The target is the pyrimidine/purine nucleoside phosphorylase from Halothiobacillus; the sequence shown may be one domain of it.

Target: MAITHNSYFDGAVQSLAFDFGNAGATVGVLAPGDHVFNLKARETMTVVAGKMFVTINDMAEFPAAAGTTFDAPEGCTLRMRCDVDTAYLCEFH

Starting antibody Fv, heavy chain (H:) and light chain (L:): VH: QVQLQQPGAELVKPGASVKLSCKASGYIYRQSSMHWVKQRPGRGLEWIGRINPYTGKTKYNEKFKSKATLTVDKPSSTAYMQLSSLTSEDSAVYYCARRDYTKLGQSEYWGQGTTLTVSS VL: QAVVTQESALTTSPGETVTLTCRSSTGAVTIHTQVNWVQEKPDHLFTGLIGGTDYRFPGVPARFSGSLIGDKAALTITGAQTEDEAIYFCALNINDQNVFGGGTKLTVL

Modelled complex:
């Protein structure tokens, strides 16, 4: 099994996927911007460095600084806005 | 909407360089990309590279790294692609295409292309 | 080196549903592959249709949709119209490179 490099939005989000638990995980970095994903599976997100502002579907935006963990439900639209490079761990379920 | 304005044609001699322009209307977002694409008859489309017009950060197709140089001039909202050491293999239509990524969604706009003829 | 393969030509009729596919030589097209679809009409008129595999750009008719089918990306036209006669290219993000397919000529008779 190889570590897989993923790149999104013309390189504005980059991640490395690896084996973890039953469904895998990624570590990645968001460049400053607004990054919108349509999730196919439930994800647990942990902010490792930096800060993001998170919107799940049409709910209110909330801040997530380093150390914050949140869940994003299967099938949601996940919006992650950041003003500085922001590193994260994403666990798939 | 964003419109991308390219000169219709350029005629240049082998061995020369040329600088192709792509002028964008509208606002430049920090999360956008100007892509450059080559089209020759019967050969489909080849991606040359991209530049973020806000940051100036570039990514090139390995095939074109020594051929193309991408730059932007922010005050004029104009992206440029310089092609060096021109040969007949560089004769093609060259397009700019801009992708914007905002909290409102994604969009993509194409110029009408510049026909480059490299002829002695 | 990645090769992206599309049907060279497809024929449909007005009102019919047609699906164009886009395959990578390096493996399955997945949710992590950023797939764009673009339409070319005569006189070098290019119009972006789909980004991010399934995101329809503003102003693109609702009959166009993007998806994954098995190991391939797909562009589906539900209720094709005569003005949809064009060449359709996909572009895959493979190893942070955009790789175009050869294009599909769609004829609407």
């Amino acid at each position: 099994m190889a570590i897989t490099h993923n790149s999104y939005f013309d390189g504005a989000v980059q991640s490395l996927a690896f084996d973890f638990g039953n469904a895998g995980a990624t570590v990645g970095v968001l460049a400053p911007g607004d990054h919108v994903f349509n999730l196919k599976a439930r994800e647990t997100m942990t902010v490792v460095a930096g800060k993001m502002f998170v919107t799940i579907n049409d709910m209110a935006e909330f801040p997530a600084a380093a150390g914050t963990t949140f869940d994003a439900p299967e099938g949601c639209t996940l919006r992650m806005r950041c003003d500085v490079d922001t590193a994260y761990l994403c666990e798939f379920h | 909407q964003v419109q991308l304005q390219q000169p219709g044609a350029e005629l240049v001699k082998p061995g020369a360089s040329v600088k192709l322009s792509c002028k964008a209307s509208g606002y430049i977002y920090r999360q956008s990309s100007m892509h450059w694409v080559k089209q020759r008859p019967g050969r489909g489309l080849e991606w040359i590279g991209r530049i973020n017009p806000y940051t100036g950060k570039t990514k090139y197709n390995e095939k074109f790294k020594s051929k193309a140089t991408l730059t932007v001039d922010k005050p004029s909202s104009t992206a440029y692609m310089q092609l060096s050491s021109l040969t007949s293999e560089d004769s093609a239509v060259y397009y700019c295409a801009r992708r914007d990524y905002t909290k409102l969604g994604q969009s993509e706009y194409w110029g009408q292309g510049t026909t480059l003829t490299v002829s002695s | 080196q990645a090769v992206v393969t599309q049907e060279s030509a497809l024929t449909t009729s007005p009102g019919e549903t047609v699906t164009l596919t886009c395959r990578s030589s390096t493996g399955a097209v997945t949710i992590h592959t950023q797939v764009n679809w673009v339409q070319e009409k005569p006189d070098h008129l290019f119009t972006g249709l789909i980004g991010g595999t399934d995101y329809r750009f503003p102003g693109v008719p609702a009959r166009f949709s993007g998806s994954l089918i098995g190991d391939k990306a797909a562009l589906t036209i539900t209720g094709a119209q005569t003005e949809d006669e064009a060449i359709y290219f996909c572009a895959l993000n493979i190893n942070d490179q955009n790789v175009f397919g050869g294009g599909t000529k769609l004829t609407v008779l």

None of these binders was ever made or tested: the structures and the outcomes alike are computed, and every statement about binding is a prediction. Residues are numbered sequentially along each chain shown.

The first variant carried H:H35M/R99Y, with the starting design as the parent. H:His35 in CDR-H1 hydrogen-bonded to target Asp10, and H:Arg99 in CDR-H3 formed a salt bridge with the same acid. The double variant was far inferior by the score, so the parent stayed as it was. The model gave no trustworthy placement for either new side chain. A likely reason is that neither Met nor Tyr carries a positive charge to answer Asp10, but the two mutations were not separated.

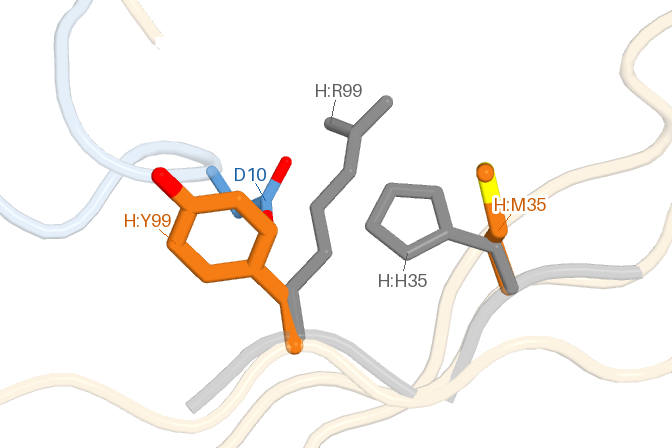
Close-up of H:R99Y and H:H35M, with the variant laid onto the parent's pose and target Asp10 drawn; old side chains are gray, new ones orange and target residues blue. Dashes in these pictures mark polar contacts in a single prediction; only those that persist from model to model count as bonds in the text.

The next variant was H:H35K/K103D. H:His35 again supplied its hydrogen bond to target Asp10, while H:Lys103 in CDR-H3 lay against target Asp34. Predicted affinity was much lower, and both mutations were dropped. No reliable contacts could be read for the new residues. K103D placed an acid where the parent had a base facing Asp34, so charge repulsion probably contributed. H35K kept a basic side chain near Asp10, and its share of the loss is unknown.

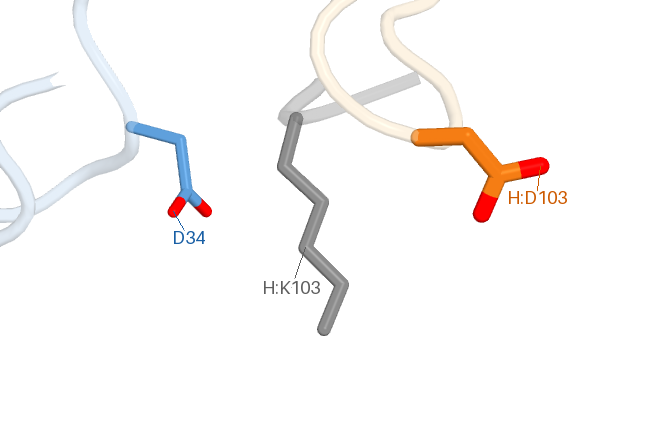
Close-up of H:K103D, with the variant laid onto the parent's pose and target Asp34 drawn.

L:H32S/D54K changed two light-chain loops. L:His32 in CDR-L1 packed against target Asn6 and hydrogen-bonded to target Tyr8; L:Asp54 in CDR-L2 had no steady contact with the target. The pair was predicted to be severely damaging, and the parent was kept. The complex was not modelled with enough confidence to place either replacement. Ser is much smaller than His and lacks its aromatic ring, which may have cost the contacts with Asn6 and Tyr8. The contacts do not show what D54K did.

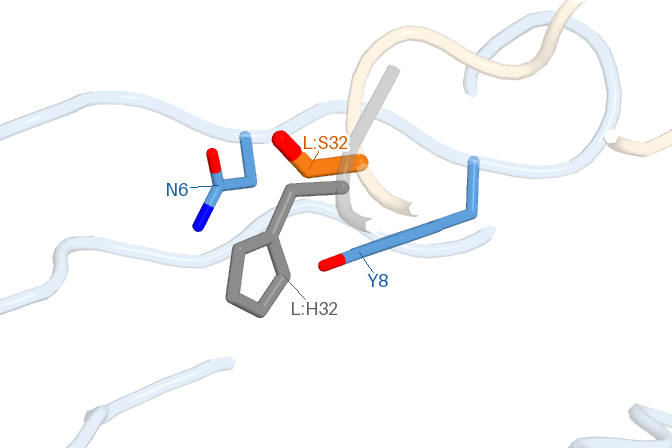
Close-up of L:H32S, with the variant laid onto the parent's pose and target Asn6 and Tyr8 drawn.

In H:K103W/L:I31L, one mutation replaced the lysine beside target Asp34 with a large aromatic residue. The other exchanged L:Ile31 in CDR-L1, which packed against target Lys40, for its isomer Leu. The variant was predicted to bind more weakly than the parent, by a plain but not extreme margin, and was not adopted. H:Trp103 reached target Asp34, Thr55 and Arg79, and L:Leu31 still lay against Lys40. More contact therefore did not bring a better result; the loss of lysine's positive charge next to Asp34 may be why.

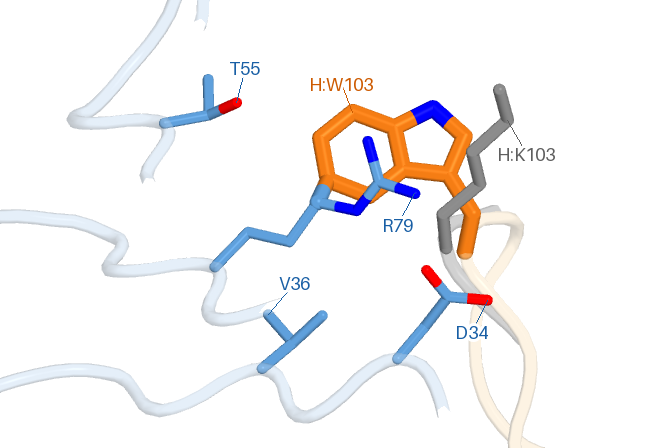
Close-up of H:K103W, with target Asp34, Val36, Thr55 and Arg79 drawn.

H:R30L/R50P removed two arginines. H:Arg30 in CDR-H1 packed on target Pro32 and Gly33 and made a salt bridge with target Asp83. H:Arg50 in CDR-H2 packed on target Asp10, and its side chain hydrogen-bonded to that residue's backbone. By the score this variant was far inferior, and both arginines stayed in the parent. No dependable pose emerged. Leu and Pro are uncharged and cannot replace arginine's polar contacts, which probably explains at least part of the drop, though not how it divides between the two sites.

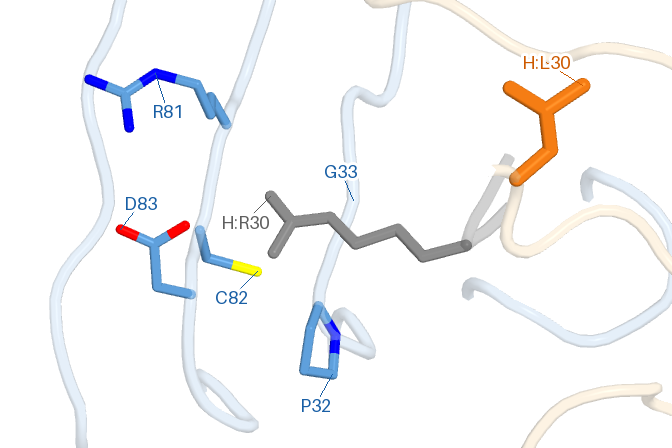
Close-up of H:R30L, with the variant laid onto the parent's pose and target Pro32, Gly33, Arg81, Cys82 and Asp83 drawn.

H:Q31R/L:I31Q followed. H:Gln31 in CDR-H1 packed on target Asp34, hydrogen-bonded through its side chain to the Asp34 backbone, and made another hydrogen bond to target His35. L:Ile31 packed on target Lys40. The variant was predicted to bind more weakly, so the parent was unchanged. H:Arg31 now rested on target Ala12 without the old hydrogen bonds, and neighboring H:Arg30 lost its salt bridge with Asp83 and its packing on Pro32. L:Gln31 still covered Lys40. The bulk and charge of a second arginine beside H:Arg30 may have disturbed this loop.

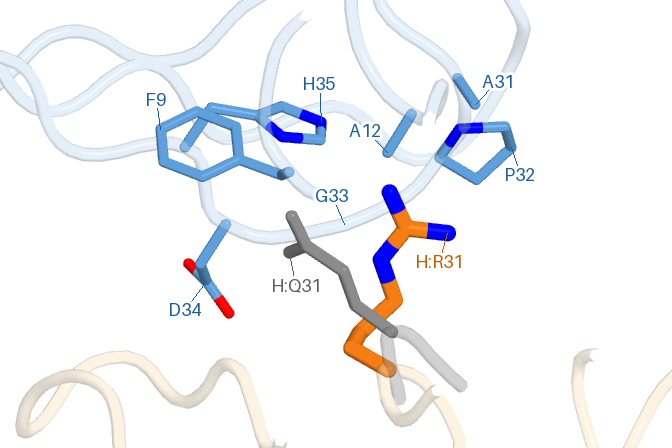
Close-up of H:Q31R, with target Phe9, Ala12, Ala31, Pro32, Gly33, Asp34 and His35 drawn.

The H:R30T/L:Q34E variant tested H:Arg30 again, the residue that paired with target Asp83 and packed on Pro32 and Gly33. It also changed L:Gln34 in CDR-L1, which packed on target Tyr8. Predicted affinity fell by a large margin, and neither mutation was carried forward. The model did not settle on a believable position for the new residues. Thr is short and uncharged, so it could not keep the salt bridge to Asp83; that is a plausible cause, but L:Q34E was not ruled out.

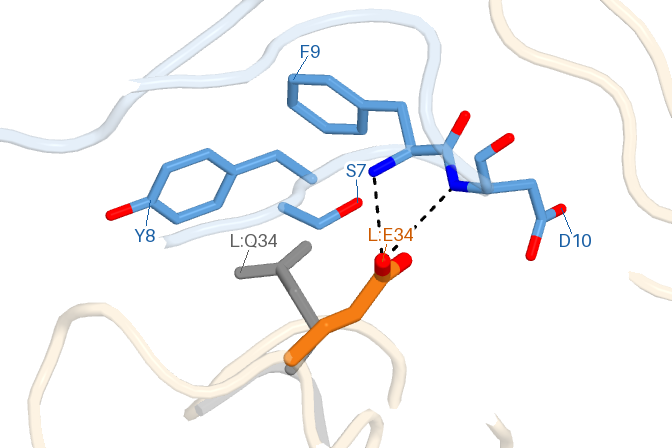
Close-up of L:Q34E, with target Ser7, Tyr8, Phe9 and Asp10 drawn.

H:S33T/D54L is written in full as H:S33T/L:D54L, since it spanned both chains. H:Ser33 in CDR-H1 packed on target Asp10 and hydrogen-bonded to it, whereas L:Asp54 still had no steady target contact. The combination was predicted to be strongly damaging, leaving the parent in place. Its interface could not be modelled with confidence. Thr keeps the hydroxyl of Ser but is bulkier, so crowding near Asp10 is one possible reason. The part played by L:D54L is unexplained by the contacts.

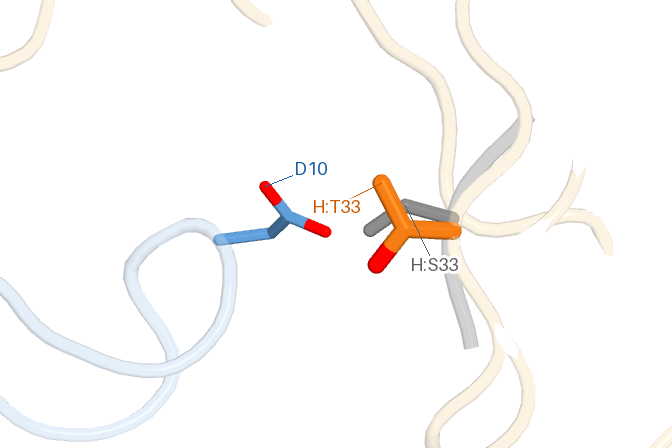
Close-up of H:S33T, with the variant laid onto the parent's pose and target Asp10 drawn.

With H:R30E/L:D96N, the arginine facing target Asp83 became an acid. In CDR-L3, L:Asp96, which packed on target Ser7 and hydrogen-bonded to it, became the matching amide. This variant was far inferior to the parent by the score and was discarded. Neither new side chain had a reliable modelled position. Charge reversal offers a simple reading: H:Glu30 would repel Asp83 where H:Arg30 had attracted it. L:D96N may also have contributed.

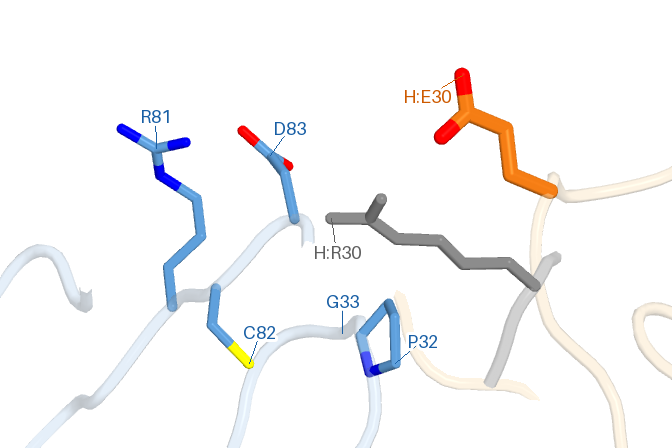
Close-up of H:R30E, with the variant laid onto the parent's pose and target Pro32, Gly33, Arg81, Cys82 and Asp83 drawn.

H:Q31N/L:Q34E shortened the CDR-H1 glutamine that contacted target Asp34 and His35, and put an acid at the CDR-L1 position that packed on target Tyr8. The pair was predicted to be tolerated: it ranked about level with the parent, which was retained. H:Asn31 made only slight contact with target Phe9, Ala12, Asp34 and His35. L:Glu34 kept its packing on Tyr8 and gained a side-chain hydrogen bond to the backbone of Phe9. That gain may have offset the weaker contacts of the shorter H:Asn31.

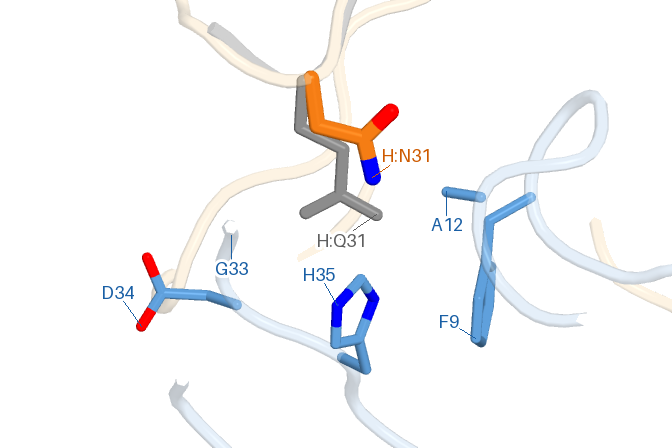
Close-up of H:Q31N, with target Phe9, Ala12, Gly33, Asp34 and His35 drawn.

H:H35Y/R99N returned to the two residues that met target Asp10 through a hydrogen bond and a salt bridge, respectively. It was predicted to bind far more weakly, and the parent kept both original residues. As with H:H35M/R99Y, the modelled complex was too uncertain to give new contacts. Asn is polar but uncharged, so it could not restore the salt bridge of H:Arg99. This is a likely part of the loss, with the effect of H:H35Y left unresolved.

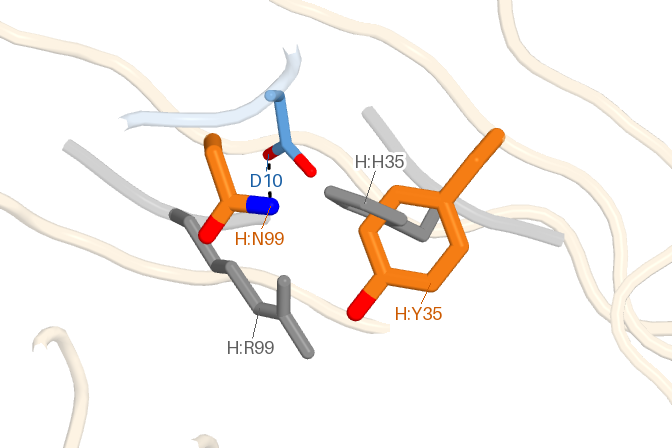
Close-up of H:R99N and H:H35Y, with target Asp10 drawn.

The variant H:Y101F/L:D96E made two conservative changes. H:Tyr101 in CDR-H3 packed on target Phe9 and Asp10 and hydrogen-bonded to Asp10; L:Asp96 packed on and hydrogen-bonded to target Ser7. Predicted affinity was lower, though not drastically, and the parent stood. H:Phe101 preserved the packing but not the hydrogen bond, as expected without the tyrosine hydroxyl. L:Glu96 still hydrogen-bonded to Ser7, while its packing moved to target His5. The missing hydroxyl probably mattered, but the longer acid could have as well.

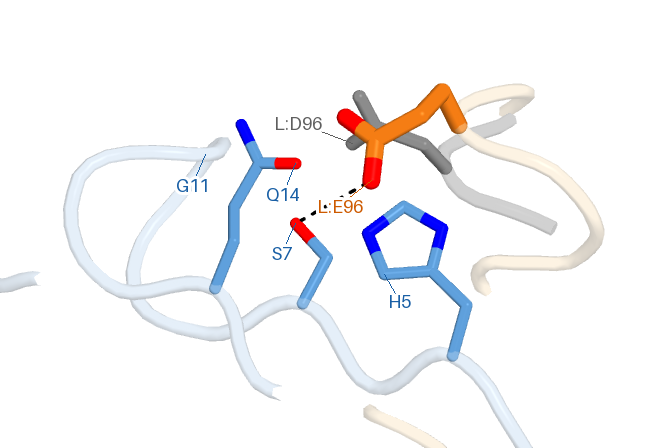
Close-up of L:D96E, with target His5, Ser7, Gly11 and Gln14 drawn.

H:Y101W/L:Q34V tried a larger aromatic residue against target Phe9 and Asp10, together with a nonpolar side chain in place of the glutamine on target Tyr8. The variant was predicted to be highly damaging and was not carried forward. No pose was firm enough to show how Trp or Val sat. Trp is bulkier than Tyr and lacks its hydroxyl, which may have upset the fit at Asp10; Val also removed the polar group at L:34, so the blame remains shared.

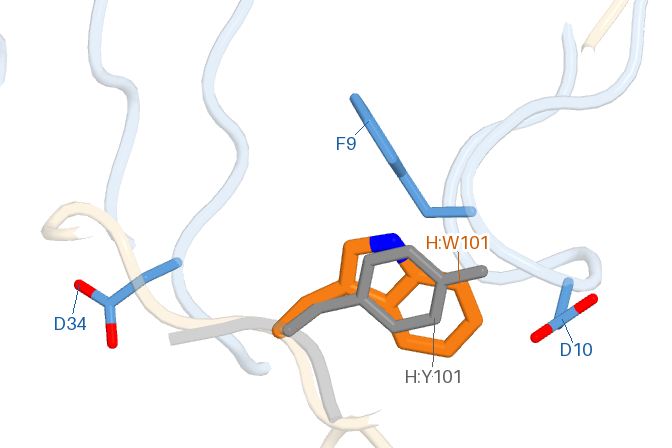
Close-up of H:Y101W, with the variant laid onto the parent's pose and target Phe9, Asp10 and Asp34 drawn.

L:I31Y/N98D altered two light-chain loops. L:Ile31 packed on target Lys40, and L:Asn98 in CDR-L3 made only marginal contact with target Asp10. The double variant was superior by the score, so both mutations were carried forward and it became the new parent. L:Tyr31 still packed on Lys40, now with an aromatic ring that could suit the lysine's long side chain and charge. L:Asp98 sat near Asp10 with the same negative charge, and L:Asn93 lost its side-chain hydrogen bond to the Ser7 backbone. Neither of these changes explains the gain, and the mutations were not tested apart.

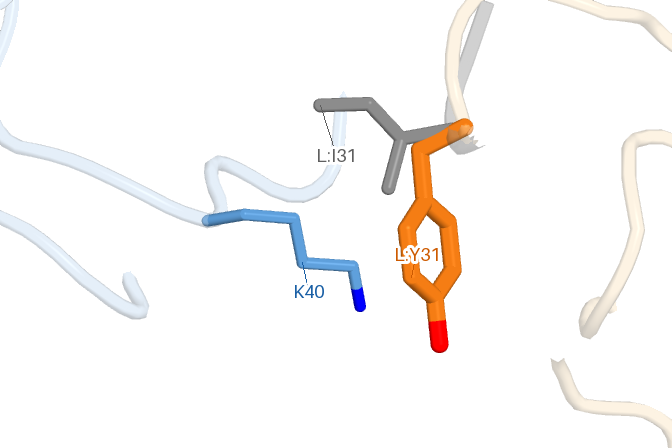
Close-up of L:I31Y, with target Lys40 drawn.

Against this new parent, H:H35N/Y101L changed two residues that met target Asp10. H:His35 hydrogen-bonded to it; H:Tyr101 did the same while also packing on Asp10 and target Phe9. The variant was far inferior by the score, and the parent with L:Tyr31 and L:Asp98 remained. The new contacts could not be modelled reliably. Leu has neither an aromatic ring nor a hydroxyl, so H:Y101L probably weakened this site, while H:H35N may have added to the loss.

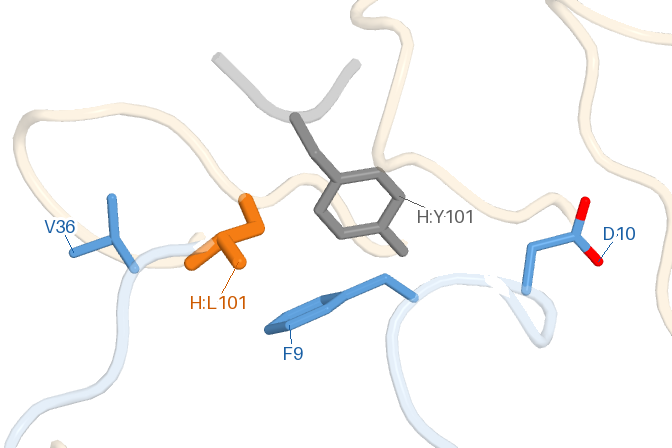
Close-up of H:Y101L, with target Phe9, Asp10 and Val36 drawn.

H:Q31N/S33A trimmed two CDR-H1 side chains. In this parent, H:Gln31 packed on target Ala12 and hydrogen-bonded to the Asp34 backbone and to His35. H:Ser33 packed on and hydrogen-bonded to Asp10. The variant was predicted to bind more tightly, and both mutations joined L:I31Y/N98D in the next parent. H:Asn31 kept only the hydrogen bond to His35, and H:Ala33 kept only the packing on Asp10. Fewer contacts do not explain a gain directly; smaller side chains may simply have fitted this crowded loop better.

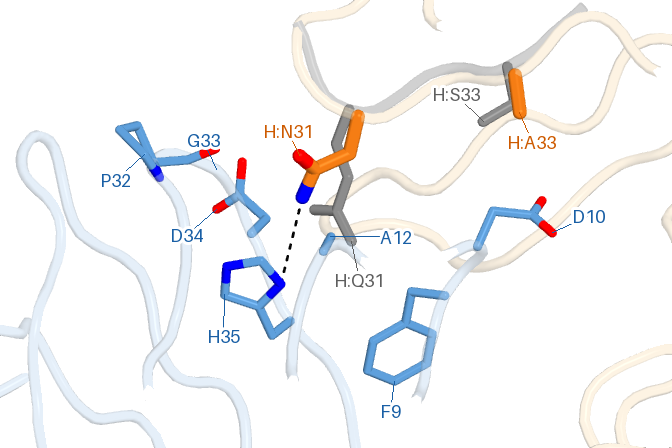
Close-up of H:Q31N and H:S33A, with target Phe9, Asp10, Ala12, Pro32, Gly33, Asp34 and His35 drawn.

H:R50K/L:Q34Y kept a positive charge in CDR-H2, where H:Arg50 packed on target Asp10 and hydrogen-bonded to its backbone, and enlarged the CDR-L1 residue on target Tyr8. Predicted affinity dropped sharply, and the parent was retained. H:Lys50 packed on Asp10 and formed a salt bridge with it. L:Tyr34 packed on Tyr8 and Phe9 and hydrogen-bonded to the Phe9 backbone. Yet the whole pose shifted, and H:Arg30 lost its salt bridge with Asp83. The added bulk of L:Tyr34 may have forced the shift, so local gains did not carry the design.

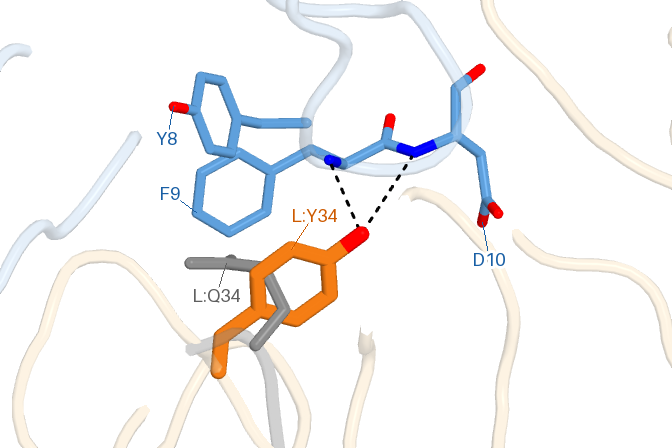
Close-up of L:Q34Y, with the old binder laid onto the new pose and target Tyr8, Phe9 and Asp10 drawn.

H:Y101I/L:D96Q replaced the tyrosine that packed on target Phe9 and Asp10 and hydrogen-bonded to Asp10, along with the acid that packed on and hydrogen-bonded to target Ser7. It was predicted to be very damaging, and the parent was unchanged. The model offered no credible arrangement of the new side chains. Ile cannot supply tyrosine's ring or hydroxyl, a likely reason for some of the loss; L:D96Q also removed a negative charge, and its effect was not isolated.

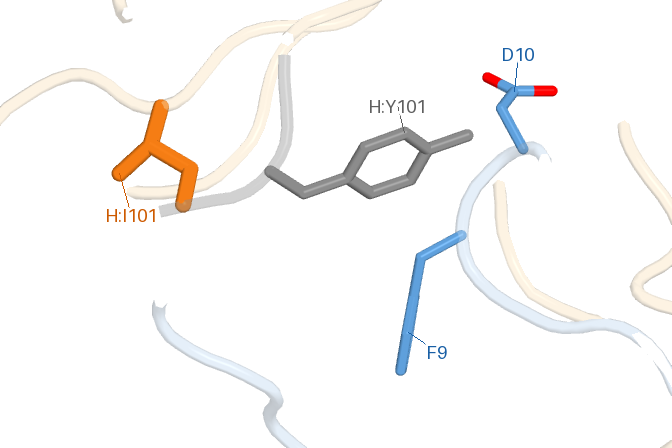
Close-up of H:Y101I, with the variant laid onto the parent's pose and target Phe9 and Asp10 drawn.

The overall best was therefore the parent carrying H:Q31N/S33A and L:I31Y/N98D. It was predicted to be far superior to the starting design, with moderate confidence in its modelled interface.

Final Fv, heavy and light chains: VH: QVQLQQPGAELVKPGASVKLSCKASGYIYRNSAMHWVKQRPGRGLEWIGRINPYTGKTKYNEKFKSKATLTVDKPSSTAYMQLSSLTSEDSAVYYCARRDYTKLGQSEYWGQGTTLTVSS VL: QAVVTQESALTTSPGETVTLTCRSSTGAVTYHTQVNWVQEKPDHLFTGLIGGTDYRFPGVPARFSGSLIGDKAALTITGAQTEDEAIYFCALNINDQDVFGGGTKLTVL

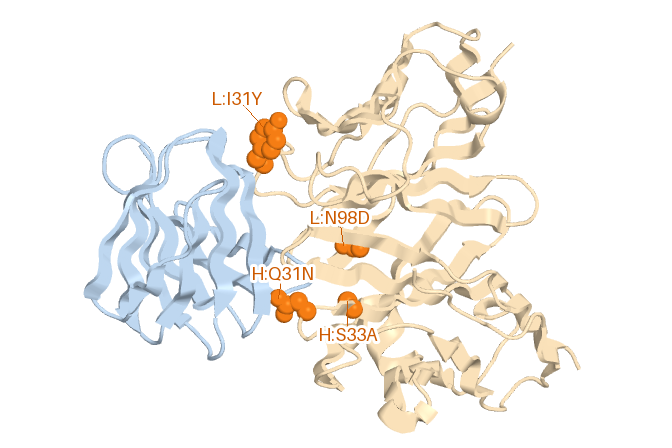
The whole final complex, with the target pale blue, the binder pale orange and the side chains that differ from the start shown as orange spheres.

Taken together, the predictions favored a binder that surrounds target Asp10 with basic and hydrogen-bonding side chains: His at H:35, Arg at H:50 and H:99, and Tyr at H:101. Every replacement tried at these positions ranked lower, always alongside a second mutation. At H:50, even Lys came with a large loss. At H:101, the mildest loss came with Phe, which suggests that the ring matters and the hydroxyl helps.

At the edge of the site, the predictions favored Arg at H:30, facing Asp83 and Pro32, and Lys at H:103, beside Asp34; acids there are best avoided. H:31 and H:33 appeared to favor small side chains, Asn and Ala, though their gain was shared. On the light chain, Tyr at L:31 was the favored partner for Lys40, again in a shared gain with Asp at L:98. His at L:32 and Asp at L:96 are best kept for Asn6, Tyr8 and Ser7. L:Asp54 also looks worth keeping, since it paired with Lys40 in the final model and both variants that replaced it ranked far lower. L:34 accepted Glu in one pairing, but bulky Tyr came with a shifted pose. Above all, extra contacts were no guarantee of a better prediction.